# Tuning a nanobody against a DUF2190 family protein

The target is a protein of the DUF2190 family, or possibly one domain of it. The site combines short stretches of strand with surrounding loops and offers a mix of hydrophobic, polar and charged side chains.

Target sequence: MSDSNTIVSMIAGGAITEFALVKINGAGKVEVATLATADSTFGVAQRAASAGEAVDVVIHGVTRVISGAALTLATTPILAVTTAGKVQACQVADTTFFPVARALPNVNQLTTADGDQMKVFFFGPVSRAS

Starting nanobody (VHH): QVQLQESGGGLVQAGGSLRLSCAASGNTSSISYMGWYRQAPGKEREFVAAIDRDGTPDYADSVKGRFTISRDNAKNTVYLQMNSLKPEDTAVYYCASSNPAYWGQGTQVTVSS

Numbering runs sequentially along each chain, without an antibody scheme. Every structure and outcome here is a computed prediction, with no lab measurement behind it. Each step makes one or more swaps in the best binder so far, called the reference, and is compared with it.

## 1. Arg53Lys + Ala101Arg

This variant's affinity is estimated to be higher than that of the starting design. In CDR2, Lys53 forms a salt bridge with target Asp114, which arginine only grazed. In CDR3, Ala101 hardly reached target Gln91, whereas Arg101 makes a backbone hydrogen bond to it, hydrogen-bonds to target Thr96 and packs against target Phe97.

Binder Asn99 also gains contacts with Gln91 and Phe97, though the framework's Arg45 loses its salt bridge to target Asp94. Either swap could account for the gain, and both enter the reference.

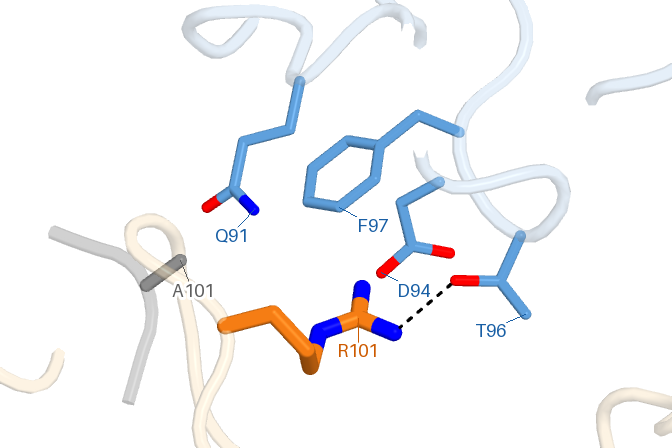
Ala101Arg beside target Gln91, Asp94, Thr96 and Phe97, with the old side chain gray, the new one orange and the target blue. These views use one predicted model apiece and draw its polar contacts as dashes; the text counts only contacts that most of the models share.

## 2. Tyr33Leu

For Tyr33Leu, predicted binding shows a loss relative to the reference. CDR1's Tyr33 lies against target Leu35, Thr83 and Gln88 and hydrogen-bonds to Gln88. Leucine only brushes these residues, probably because it lacks the ring's reach. Binder Asn99 also loses its contacts with target Gln91 and Phe97.

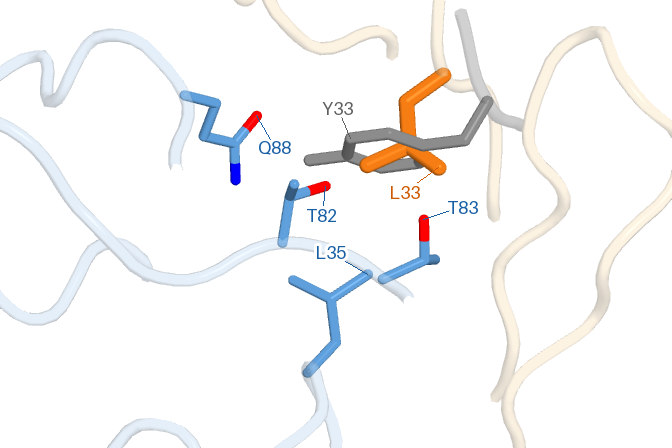
Tyr33Leu with target Leu35, Thr82, Thr83 and Gln88.

## 3. Asp58Gln

Asp58Gln is predicted to weaken binding sharply. CDR2's Asp58 hydrogen-bonds to target Thr34 and to the backbone of Leu35 and Ala36. A short carboxylate is well suited to accepting bonds from a loop's backbone NH groups. Glutamine is longer and neutral, and with it the binder cannot be placed with confidence.

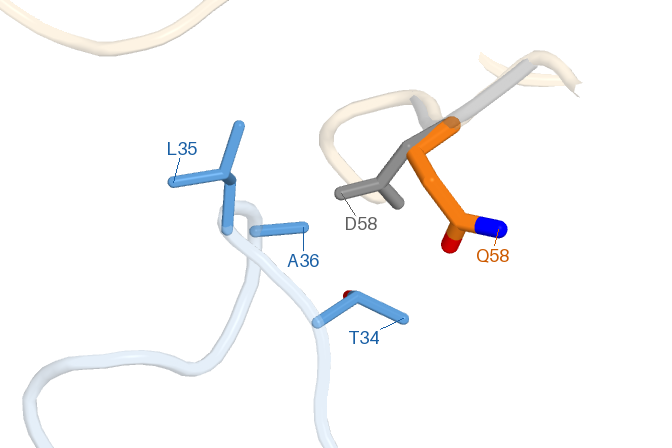
Asp58Gln laid onto the reference pose, near target Thr34, Leu35 and Ala36.

## 4. Tyr33Phe

Bearing Tyr33Phe, the binder is expected to hold the target less strongly. The ring still rests on target Leu35 and Thr83, but removing the hydroxyl costs both the hydrogen bond and the packing with target Gln88. Binder Asn99 loses the same contacts as in step 2. An aromatic ring alone seems to do only part of tyrosine's job.

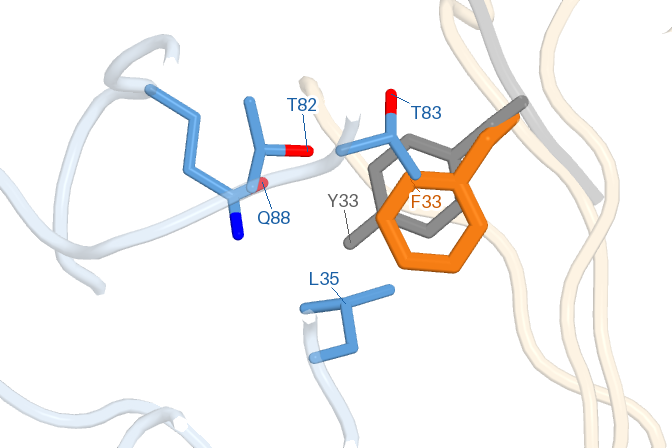
Tyr33Phe with target Leu35, Thr82, Thr83 and Gln88.

## 5. Pro100Val

The modelled Pro100Val interaction keeps about the strength of the reference. At this CDR3 position, both proline and valine only skim target Gln91. Binder Asn99 loses its hydrogen bonds to target Ala89 and Gln91 at no clear cost. With nothing gained, proline stays.

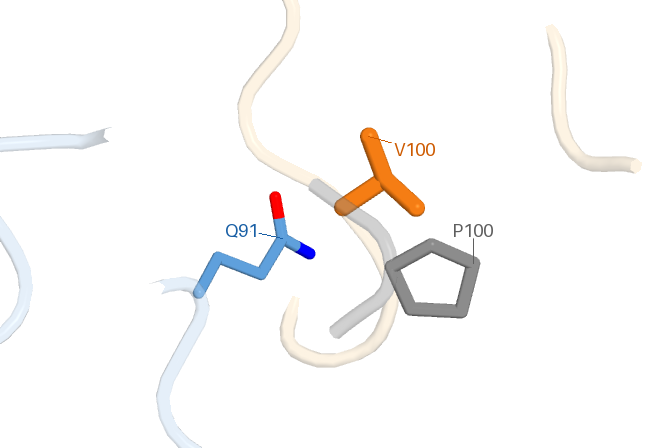
Pro100Val beside target Gln91.

## 6. Tyr33Lys

The Tyr33Lys variant's affinity is estimated to be far below that of the reference. No reliable binding arrangement emerges, so there are no new contacts to read. A flexible, charged chain is presumably a poor substitute for a ring lying across target Leu35 and Thr83.

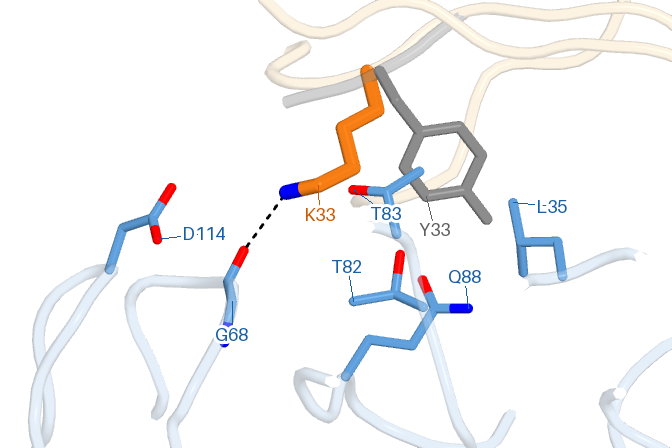
Tyr33Lys with target Leu35, Gly68, Thr82, Thr83, Gln88 and Asp114.

## 7. Lys53Ile + Asp58Gln

For this pair, the computed result is a large loss of binding. The swaps remove the lysine that pairs with target Asp114 and the aspartate that grips the target's Thr34–Ala36 loop, and the binder's placement becomes uncertain. Asp58Gln does as much alone, so we learn little about Ile53.

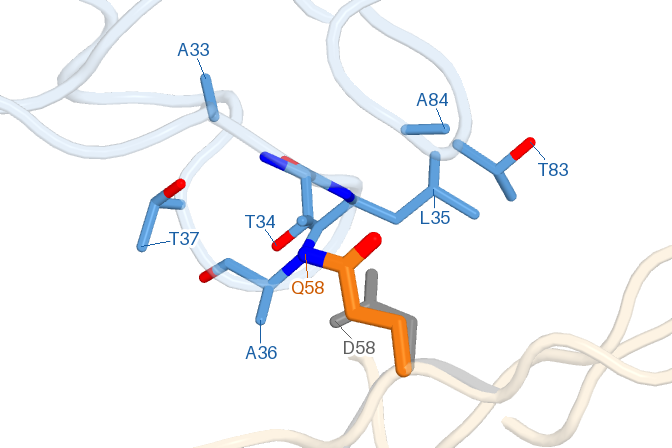
Asp58Gln laid onto the reference pose, near target Ala33 through Thr37, Thr83 and Ala84.

## 8. Asp58Tyr + Tyr59Glu

Together, these swaps are predicted to weaken binding greatly. In CDR2, Tyr59 has only a glancing contact with target Ala36, while Asp58 carries the hydrogen bonds to that loop. The variant has no dependable docked structure. Losing the aspartate is the likelier cause, though this step cannot separate the two.

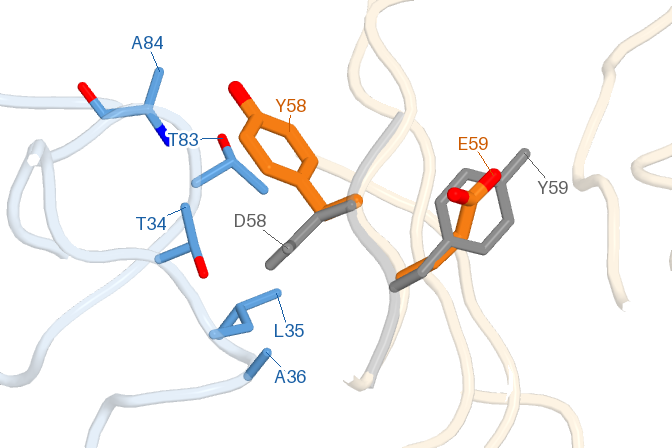
Asp58Tyr + Tyr59Glu laid onto the reference pose, near target Thr34, Leu35, Ala36, Thr83 and Ala84.

## 9. Pro100Ile

Bearing Pro100Ile, the binder is expected to bind with roughly unchanged strength. Isoleucine grazes target Phe97 as well as Gln91 but settles against neither. Binder Asn99 loses the same bonds as with valine, while binder Ser32 gains one to the backbone of target Gly68. Proline again stays.

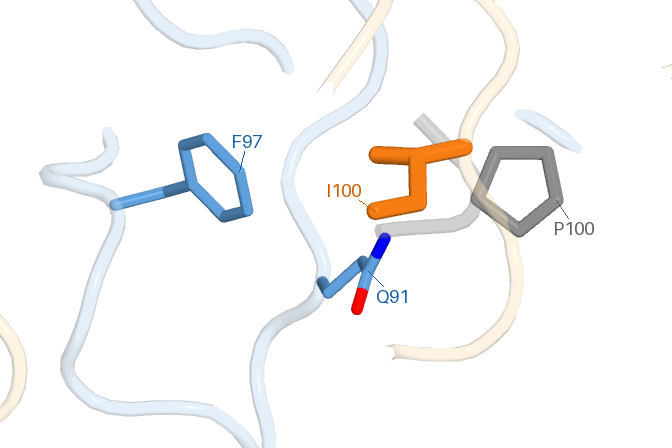
Pro100Ile beside target Gln91 and Phe97.

## 10. Asp52Gly

The modelled Asp52Gly interaction loses strength against the reference. CDR2's Asp52 makes only light contact with target Thr83, and glycine makes no lasting contact. Further along, binder Asp58 loses its hydrogen bonds to target Thr34 and Ala36. Glycine may loosen CDR2, which would let a lightly engaged position matter indirectly.

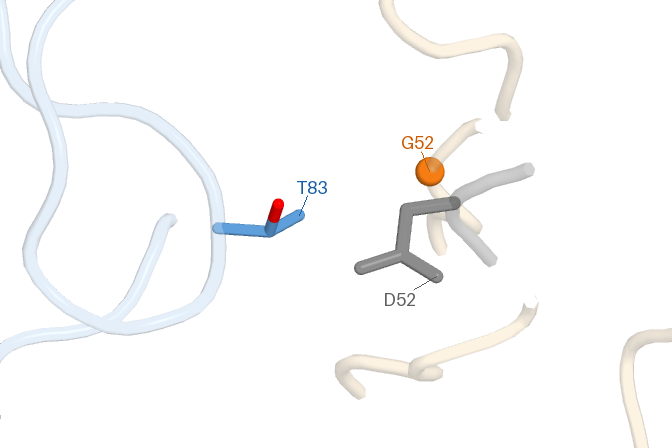
Asp52Gly beside target Thr83.

## 11. Pro57Leu

The Pro57Leu variant's affinity is estimated to exceed that of the reference. Neither residue holds a steady contact with the target from this CDR2 position, and binder Asp58 actually loses its hydrogen bonds to target Thr34 and Ala36, keeping the one to Leu35. The contacts do not explain the gain. Leu57 joins the reference.

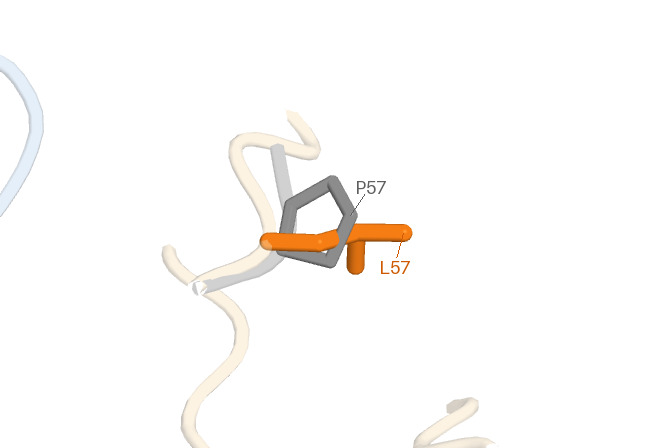
Pro57Leu, with no target residue close enough to draw.

## 12. Asp58Phe

For Asp58Phe, predicted binding shows a steep loss. The reference's Asp58 sits against target Thr34 and hydrogen-bonds to the backbone of Leu35. Phenylalanine is bulky and cannot make that bond, which may be why the binder finds no convincing position.

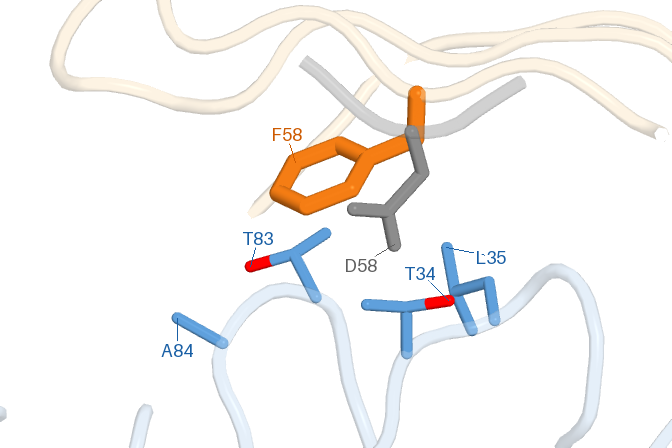
Asp58Phe with target Thr34, Leu35, Thr83 and Ala84.

## 13. Asp54Gly

Asp54Gly is predicted to leave binding about unchanged. CDR2's Asp54 lies close to target Asp114, a pairing of like charges. Glycine removes that repulsion, but binder Lys53 loses its salt bridge to the same Asp114. The effects may cancel, and Asp54 stays.

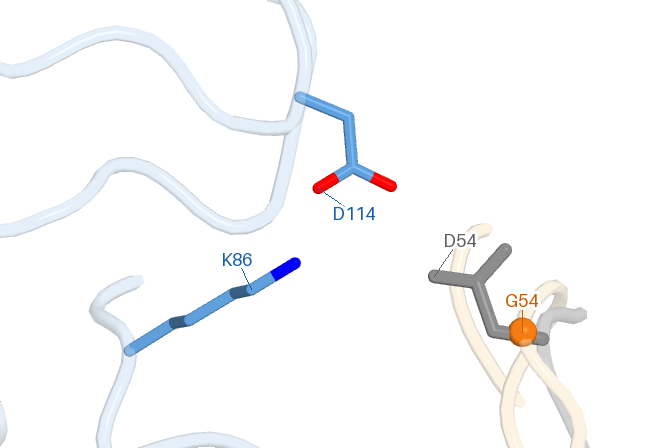
Asp54Gly near target Lys86 and Asp114.

## 14. Ser32Thr

Bearing Ser32Thr, the binder is expected to bind more strongly. CDR1's Ser32 just brushes target Gly68, while threonine packs against target Ala69. Its extra methyl group plausibly suits that small hydrophobic side chain. Binder Asn99 also gains a backbone hydrogen bond to target Gln88. Thr32 joins the reference.

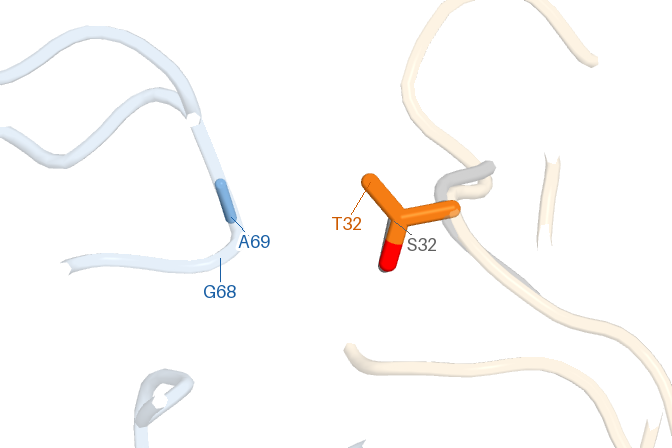
Ser32Thr beside target Gly68 and Ala69.

## 15. Ser30Ile

The modelled Ser30Ile interaction is weaker than that of the reference. Neither side chain engages the target from this CDR1 position. Binder Asn99 nevertheless loses its bond to target Gln88 and its packing with Gln91 and Phe97, which suggests an indirect shift in how the loops sit.

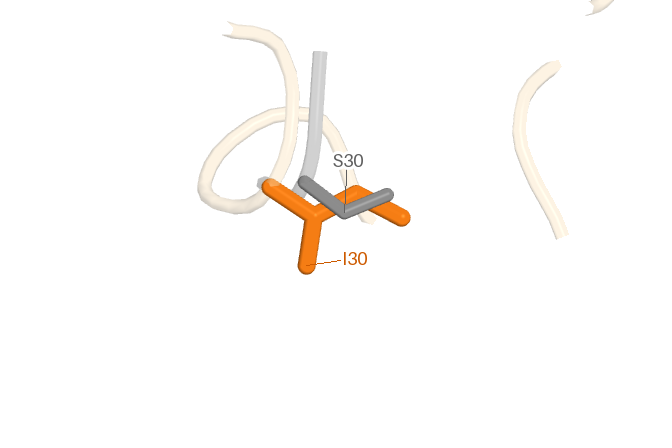
Ser30Ile, with no target residue close enough to draw.

## 16. Asp58Tyr

With Asp58Tyr alone, affinity is estimated to be much lower than that of the reference. Tyrosine packs against target Thr34 and Thr83 and hydrogen-bonds to the backbone of Ala84, but gives up aspartate's hold on Leu35. Binder Thr32 also comes away from target Ala69. The new contacts apparently cannot replace the old fit.

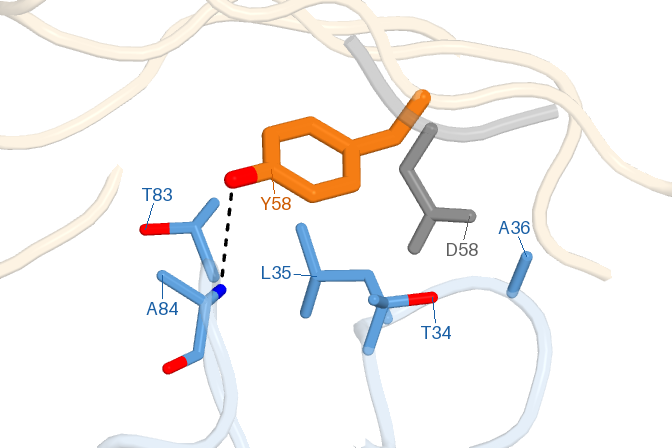
Asp58Tyr with target Thr34, Leu35, Ala36, Thr83 and Ala84.

## 17. Arg101Pro

For Arg101Pro, the computed result is a large loss of binding. Proline keeps the packing against target Phe97 but loses both hydrogen bonds, to target Gln91 and Thr96. That fits a residue with neither a backbone NH nor a polar side chain, and its rigid ring may also reshape CDR3.

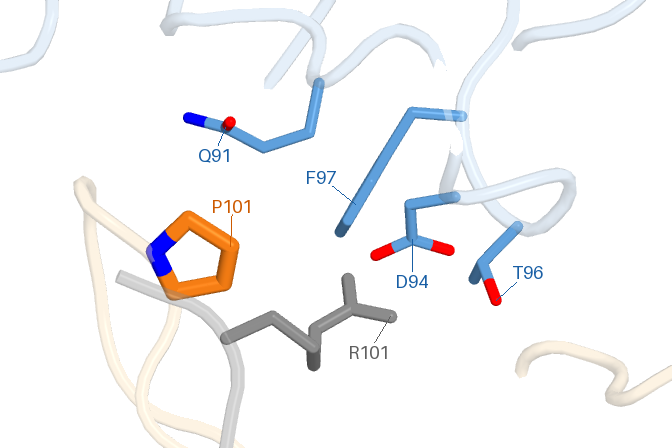
Arg101Pro with target Gln91, Asp94, Thr96 and Phe97.

## 18. Pro100Ala

Pro100Ala is predicted to weaken binding substantially. Alanine loses proline's faint contact with target Gln91, too little to explain such a drop. Elsewhere, binder Thr32 moves off target Ala69, and framework Glu44 loses its hydrogen bond to target Ser130. Proline, valine and isoleucine all restrict the backbone more than alanine, so loop shape may be the issue, although valine and isoleucine were tried on an earlier reference.

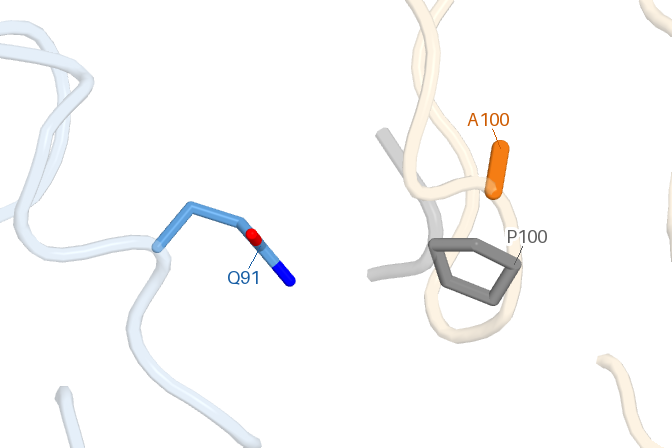
Pro100Ala beside target Gln91.

## The best design

The best design is the reference from step 14, carrying Ser32Thr + Arg53Lys + Pro57Leu + Ala101Arg. It is predicted to bind far better than the start, with a confidently modelled interface.

Final sequence: QVQLQESGGGLVQAGGSLRLSCAASGNTSSITYMGWYRQAPGKEREFVAAIDKDGTLDYADSVKGRFTISRDNAKNTVYLQMNSLKPEDTAVYYCASSNPRYWGQGTQVTVSS

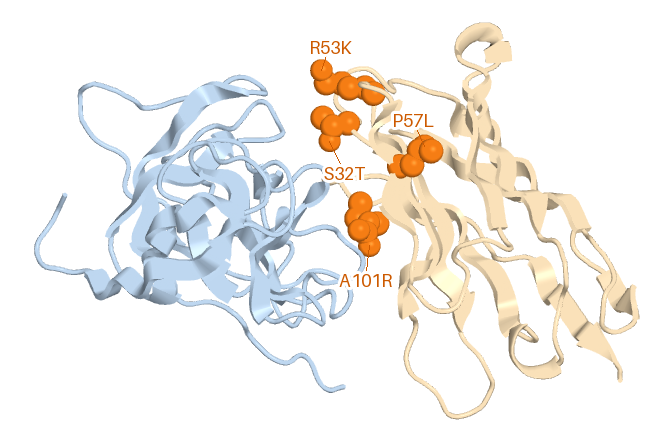
The final complex, with the target pale blue, the binder pale orange and side chains that differ from the start as orange spheres.

## What this target wants

The predictions favor a short, acidic side chain at binder position 58, facing the backbone of the target's Thr34–Ala36 loop. Every replacement tried was both larger and neutral, so size and charge cannot be separated. They also favor tyrosine at binder position 33, across target Leu35 and Thr83, over phenylalanine, leucine and especially lysine.

In CDR3, Asn99 and Arg101 supply hydrogen bonds and packing along the target stretch from Gln88 to Phe97, with proline or a β-branched residue between them. Around the edges, the favored design has a small methyl-bearing Thr32 against target Ala69, a positive Lys53 by target Asp114, and Leu57, whose benefit remains unexplained. Framework Tyr37, Phe47 and Trp103 add packing, though none was varied.

The predictions argue against bulky neutral residues at binder position 58, glycine at 52, isoleucine at 30, alanine at 100 and proline at 101. Several of those positions make little or no contact with the target, so the residues that shape the loops deserve attention alongside those that bind.